# Designing a minibinder for an EVE domain-containing protein

The target is an EVE domain-containing protein from Nitrosopumilales.

Target sequence: MVNYWLAKQEPSGPRGYPFEQLKKDKTTVWDGVHNNLALKHMKEMKPGDLVLFYHTGTERQAVGIMQVTSKPYSNPKEDVERFIVVDVKYKKPLKRPVTLDEMKKIKNSKIGN

Starting binder: DEEERILRAFARALREGLRYYKRRYGEEPSDEVLAPLMLRMMESRDEIFSAEEFAERLKREID

Structure prediction before any mutation:
Amino acid sequence: MVNYWLAKQEPSGPRGYPFEQLKKDKTTVWDGVHNNLALKHMKEMKPGDLVLFYHTGTERQAVGIMQVTSKPYSNPKEDVERFIVVDVKYKKPLKRPVTLDEMKKIKNSKIGN
Amino acid sequence: DEEERILRAFARALREGLRYYKRRYGEEPSDEVLAPLMLRMMESRDEIFSAEEFAERLKREID
């Protein structure tokens, strides 16, 4: 069963990594997570899971989908095992960027309401 | 379609948070209340959420 995730990323600035850069890179290691609760939840990630790529800052919208391609593993650049990462790949852009306000208005319709 | 499914999962999570707000405060949040709450939630750096954790995080911001 595929799980759904959302990743927040600054698209510009010194730490910026826009979805368009992931498109060029094709794959990357998702290694910026240091919050202990987020790291705990990342342990549930598995290959095939889908992730909304959300641009923060002034843009504030989801722009595309990336896919998890590895099990979580300890970041080899760090000495501490709890800082885990996953590999991800570019998958596709959304048909149009979607703000959170637009997301909250999407009906959870299965037909008839 | 994968795009529709992932967007609906987060739409459900957002609505769960809004229902929690209504239960706690007796009314739906106005745009003036909701906008800064969403901003606080989304301004944390470089985090990743499941749809379920997204709802729980929104509830914590409401508290």

Every structure and binding outcome here is computed, and none has been measured.

## The first helix and the short strand

What do E3K and L14F, both in the binder's first helix, do to the starting design? They bring a predicted loss. K3 gives up the glutamate's hydrogen bond to the backbone of target K95, and F14 keeps target K104 but loses M103. Either could be responsible, and the start remains the incumbent.

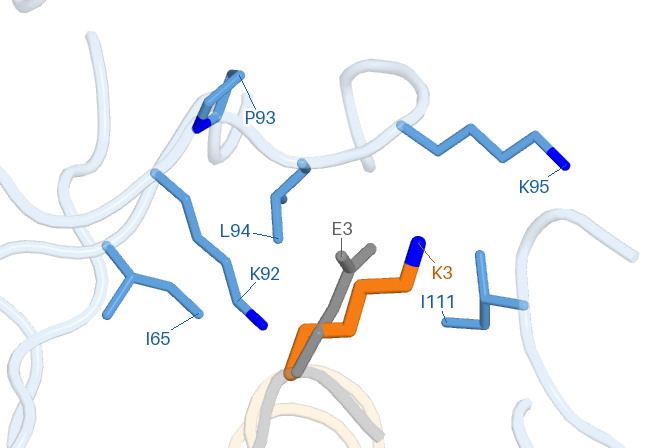
E3K near target I65, L94 and K95, with the old side chain gray, the new one orange and target residues blue. Each close-up shows one of several predicted models, with close polar atoms joined by dashes; some don't hold up in repeat predictions, and the text doesn't count them.

How about I48V in the binder's strand, with E53A in its third helix? The pair is predicted to bind more tightly and becomes the incumbent. Valine keeps target W5, A7 and M42 while trading M45 for A38, so the smaller branched side chain may fit this hydrophobic pocket better. A53 still touches target H41, without the glutamate's hydrogen bond.

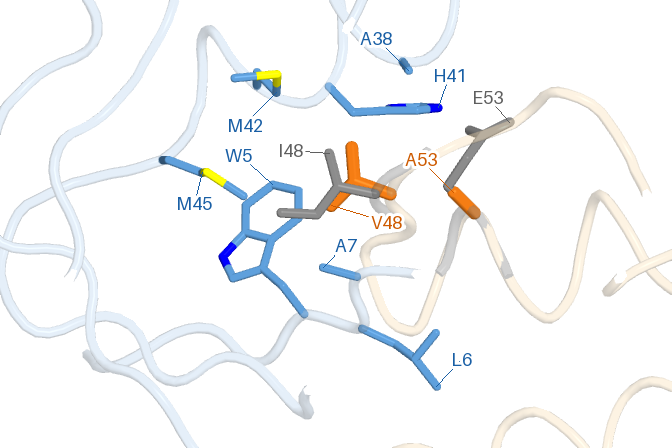
I48V and E53A with target W5, A7, A38, H41 and M42.

What if the first helix takes E3V and A9M? The variant scores below the incumbent. Valine retains target L94 but cannot donate or accept a side-chain hydrogen bond, and the link to K95 goes. M9 touches only target Y4, as alanine did, while binder F10 loses Y4 and L52.

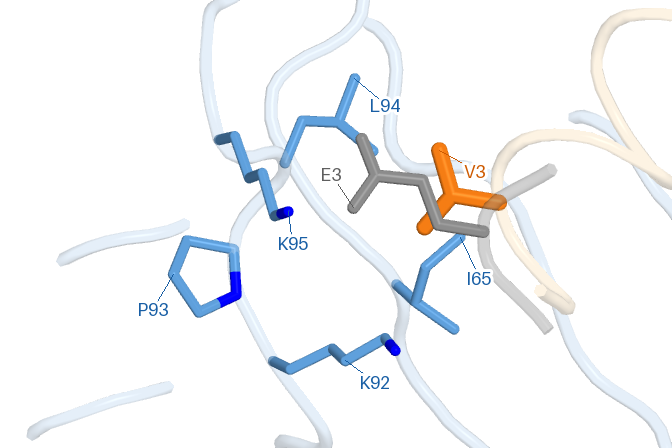
E3V beside target L94 and K95.

## Around the binder's two ends

Can the first helix accept E2K while the third takes F54Y? The predicted loss is large, and the binder cannot be placed reliably. E2 had a salt bridge with target K91, which lysine would plausibly repel. F54 lay against target L100, where a hydroxyl may be unwelcome. Without a trustworthy structure, both explanations are guesses.

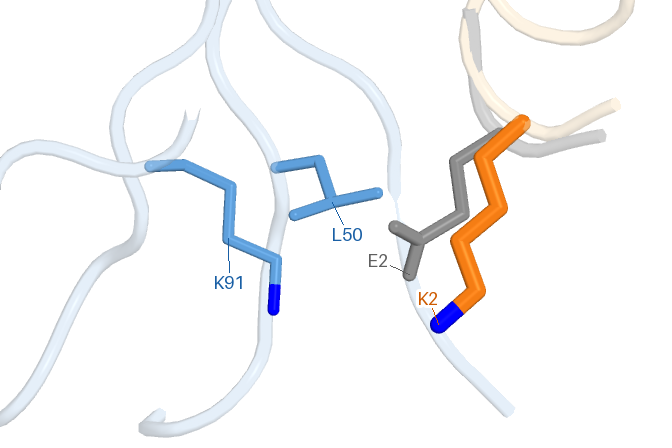
E2K with target L50 and K91.

What follows from D1Y at the N-terminus and S50I in the strand? Predicted binding is much weaker. Tyrosine forfeits the salt bridge to target K95. Isoleucine adds target N3 to serine's contact with W5, but binder V48 loses target A38, perhaps because the added bulk disturbs the strand.

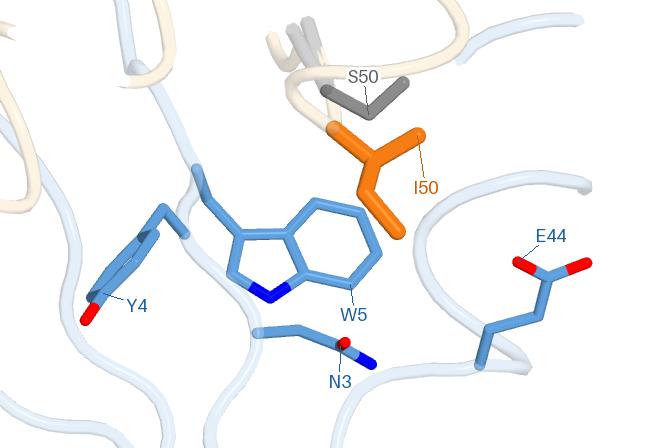
S50I next to target N3 and W5.

Do E4N and R8G in the first helix matter? The prediction hardly moves, and the incumbent stays. Position 4 has no lasting contact before or after, and R8 only grazed target I106, so there was probably little to lose.

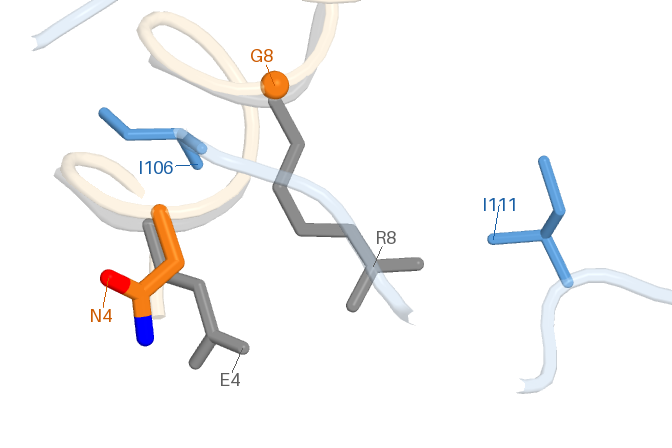
R8G and E4N, with target I106 and I111.

## The strand and the first helix's side chains

What happens when the strand takes V48S and F49Y together? A large predicted loss follows. Y49 preserves phenylalanine's backbone pairing with target L6 and its contact with K8. S48, however, merely brushes the pocket that valine occupied, which suggests that a small polar group is a poor substitute there.

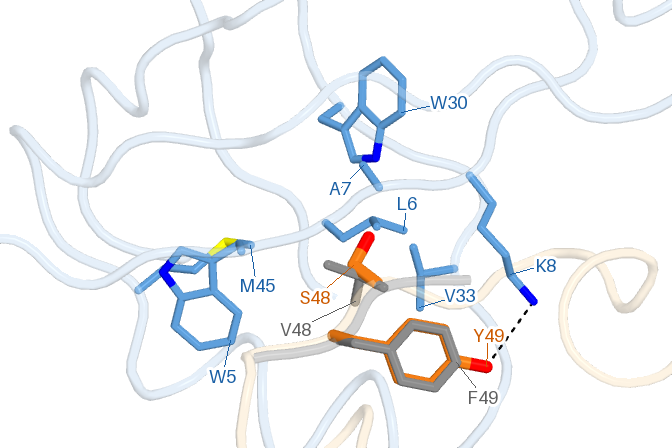
V48S and F49Y among target W5, L6, A7 and K8.

And D1S, with L14I in the first helix and S44G in the loop before the strand? This variant scores above the incumbent and replaces it. S1 loses the salt bridge to target K95, I14 keeps leucine's contacts with M103 and K104, and G44 retains only the backbone hydrogen bond to K8. The contacts do not explain the gain, though they suggest that the D1 salt bridge is dispensable.

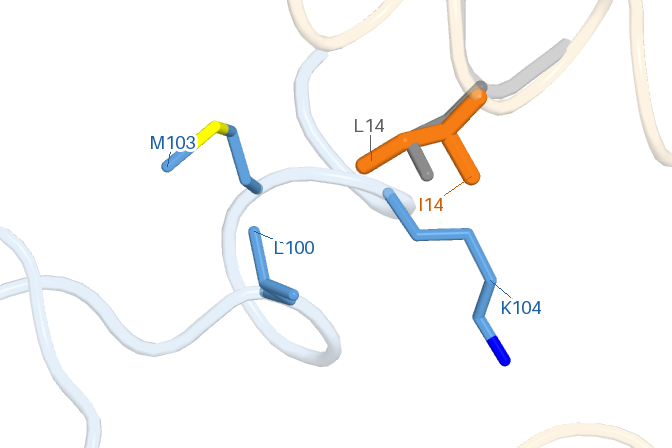
L14I beside target M103 and K104.

Where do E4H and A11E take the first helix? They yield a predicted gain, and both are carried forward. H4 stays clear of the target, and E11 touches target I106 as alanine did. Elsewhere, binder R15 settles against I106 and binder P29 gains a backbone hydrogen bond to target K107, while I14 and D31 let go of target K104. A small readjustment may account for the improvement.

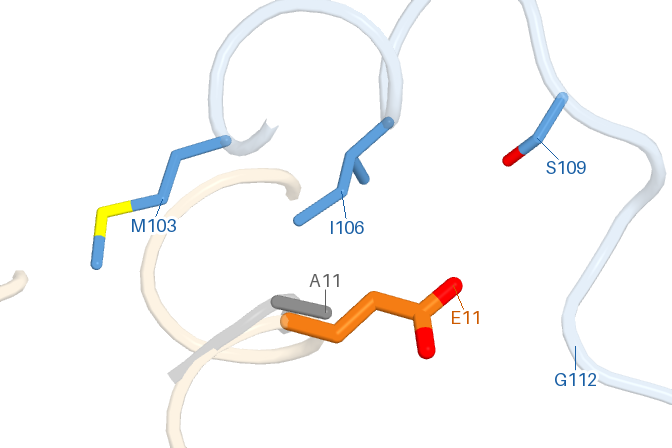
A11E near target M103, I106 and S109.

## The helical face and the strand's flanks

What comes of R5A and F10I in the first helix, plus L39K in the second? The design is predicted to bind far more weakly. A5 loses arginine's hydrogen bond to target Y4. F10 spanned target Y4, W5, L6 and L52, whereas isoleucine reaches only L6. K39 swaps contacts with target R60 and L100 for a like charge near R60. Losing the broad aromatic ring is a likely cost, though it is not isolated.

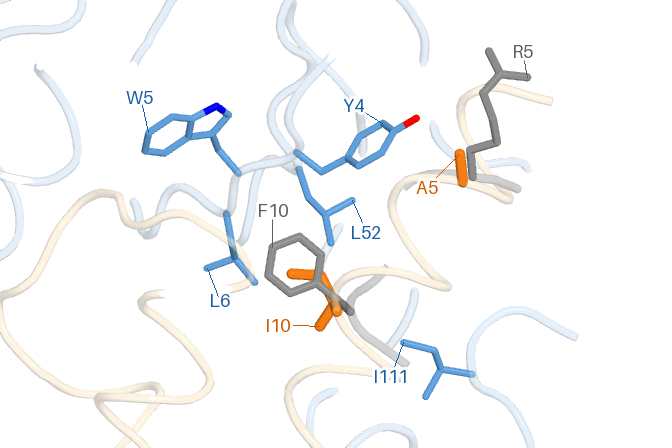
F10I and R5A with target Y4, W5, L6 and L52.

How does V48G fare alongside A51I, at the start of the third helix? It scores far below the incumbent. I51 keeps alanine's backbone bond to target Y4 and adds contact with Y4 and W5, both of which binder F10 loses. Glycine has no side chain to offer valine's pocket, probably leaving it underfilled.

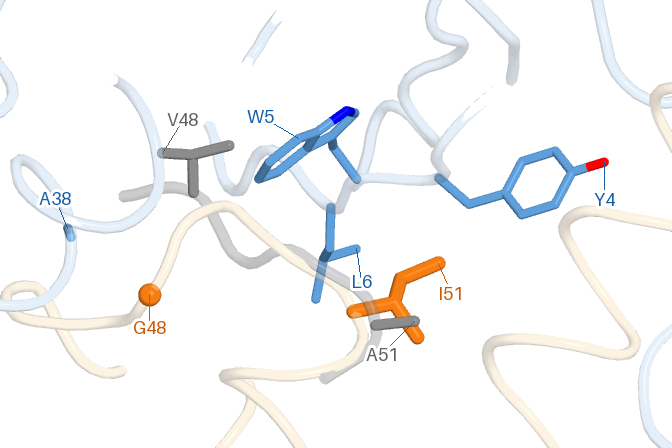
V48G and A51I near target Y4, W5 and A38, with the old binder laid onto the new pose.

Suppose the second helix takes M41D and the following loop E47I? The result is a large predicted loss, with the binder shifting position. D41 meets target G57 in place of methionine's backbone bond to K8. I47 touches K8 but loses the backbone pairing with it, along with glutamate's hydrogen bonds to the backbone of target H34 and N35. These polar links may help hold the binder in register.

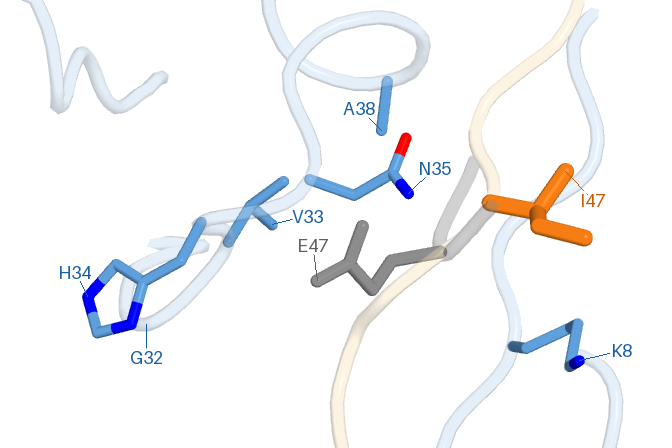
E47I with target K8, V33, H34 and N35.

What about I6K and I14M in the first helix, with M42Y in the second? Predicted binding falls sharply, and no dependable arrangement emerges. I6 sat among target Y4, L50, V51 and L52, an unlikely home for a charge. I14 met target M103 and I106, while M42 fitted among L6, K8, Y54 and L100, where a rigid ring might crowd. The cause cannot be singled out.

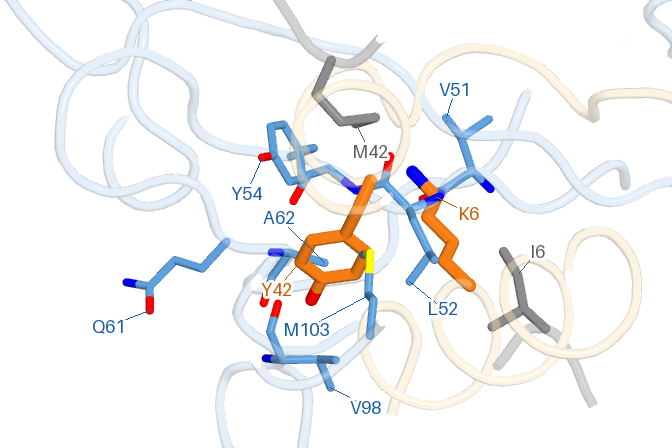
M42Y and I6K near target V51, L52 and Y54, with the variant laid onto the earlier design's pose.

Is there room for R5N and A9L in the first helix, plus S50M in the strand? This combination scores well below the incumbent, a large loss. Positions 5 and 9 still touch target Y4, and 50 still touches W5, but R5's hydrogen bond goes. Binder I6 also loses target L50, and F10 loses Y4. Larger residues at 9 and 50 may displace their neighbours, consistent with the earlier rounds there.

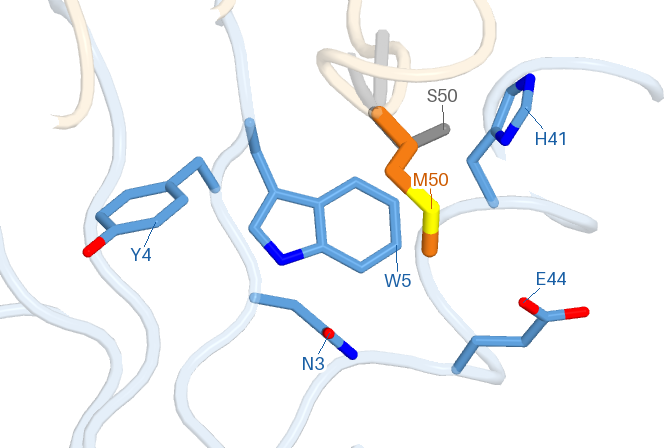
S50M beside target N3, Y4 and W5.

## Position 48 and the helices

What if the loop takes E47N while V48I restores the strand's original residue? The variant is predicted to bind more weakly. N47 keeps the backbone pairing with target K8 but loses glutamate's links to V33, H34 and N35. Isoleucine reaches target M45 while giving up W5, V33 and A38, again hinting that valine fits better.

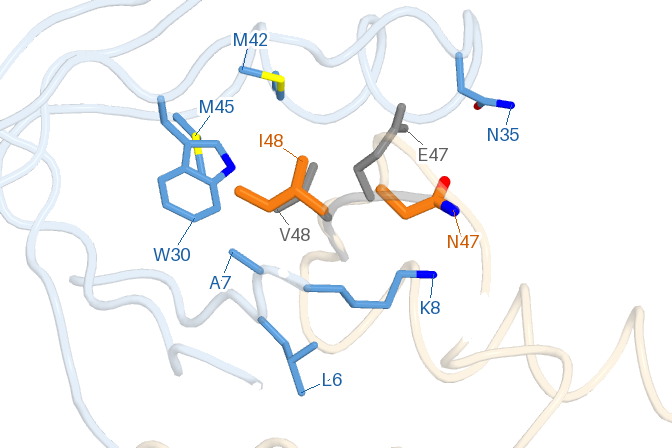
V48I and E47N with target A7, K8, N35, M42 and M45.

How do the first two helices respond to I14P and L39F? There is a large predicted loss. P14 retains target I106 but loses M103, and proline, lacking a backbone NH, tends to distort helices. F39 only skims target R60 and L100, which leucine rested against.

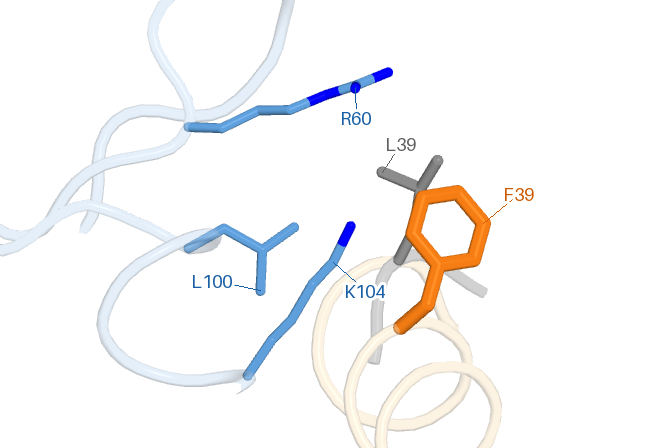
L39F near target R60 and L100.

What of R15S and L39R in those same helices? The pair scores level with the incumbent, which stays. Serine loses arginine's contact and hydrogen bond with target I106, and R39 makes no persistent contact. Binder L7 gains target V98, M103 and I106, possibly compensating. So neither losing leucine nor placing a positive charge at 39 necessarily hurts, which cautions against blaming L39K earlier.

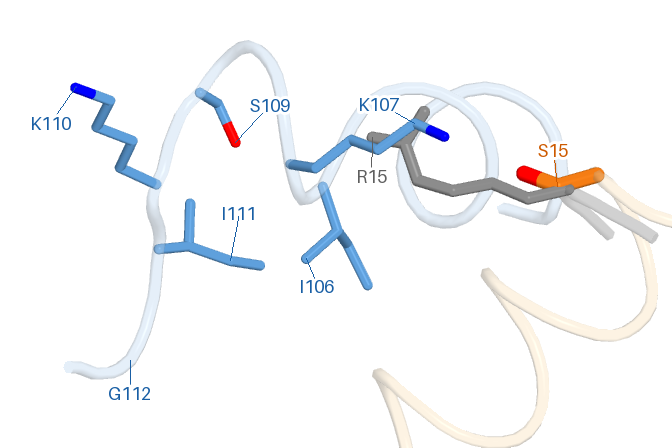
R15S beside target I106 and K107.

What happens with I14L in the first helix and V48A in the strand? Binding is predicted to be much weaker. Leucine touches target M103 and I106 just as isoleucine does. Alanine keeps only A7 of valine's target partners and picks up W30, while binder M42 loses target K8. An underfilled pocket is the likelier explanation.

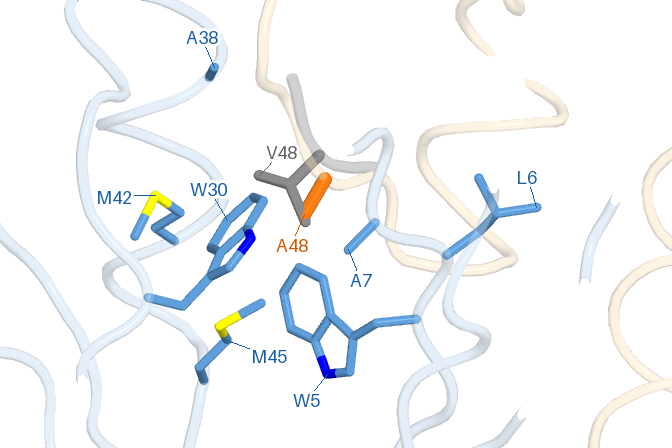
V48A among target W5, A7, W30, A38 and M42.

And E3Q in the first helix, with V48T in the strand? They give a predicted loss. Q3 preserves the hydrogen bond to target K95, though it loses I65. Threonine resembles valine in shape and hydrogen-bonds to target W30, but loses V33, A38 and M42. The polar bond apparently does not repay the lost hydrophobic contact.

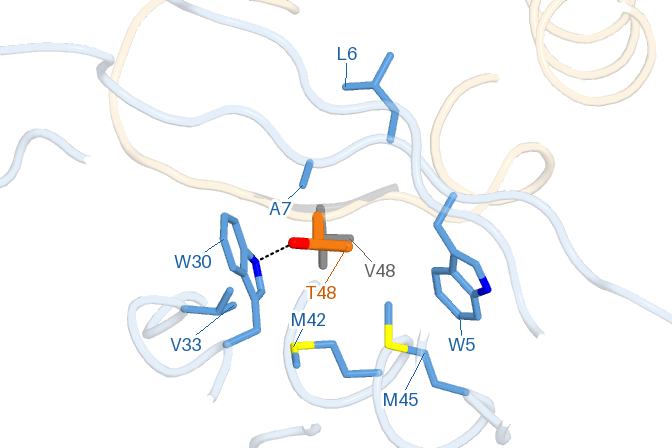
V48T with target W5, A7, W30, V33 and M42.

## What the target wants

The best design carries D1S, E4H, A11E, L14I, S44G, I48V and E53A. It scores far above the start, with a confidently modelled interface.

Final binder: SEEHRILRAFERAIREGLRYYKRRYGEEPSDEVLAPLMLRMMEGRDEVFSAEAFAERLKREID

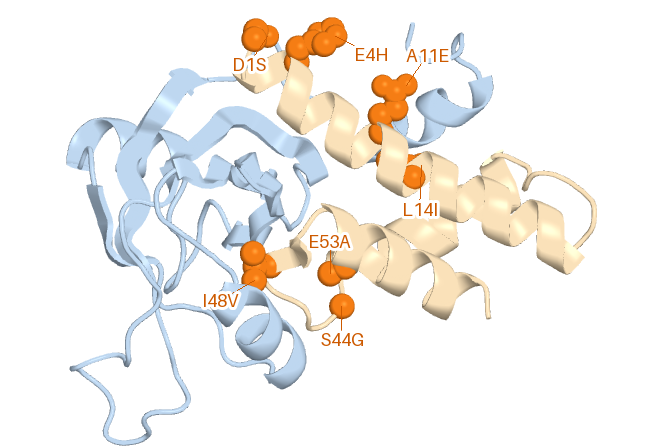
The final complex, with the target pale blue, the binder pale orange and side chains that differ from the start as orange spheres.

Because edits always came in groups, each preference is an inference. The predictions favor a binder whose backbone at 47, 49 and 51 pairs with target K8, L6 and Y4. The most consistent preference is valine at binder 48: every variant with a smaller, larger or more polar residue there scores lower.

They also favor hydrophobic side chains at binder I6, F10, I14 and M42, covering the target surface around Y4, L6, L52, L100 and M103. Binder E2, E3, R5 and E47 supply polar links to target K91, K95, Y4 and the H34–N35 loop, respectively. Binder positions 4, 8, 15 and 39 tolerate at least some changes, and the salt bridge from position 1 seems optional.

The predictions argue against lysine at binder 2, 3 or 6, extra bulk at 9, 50 or 51, a ring at 42 and proline at 14.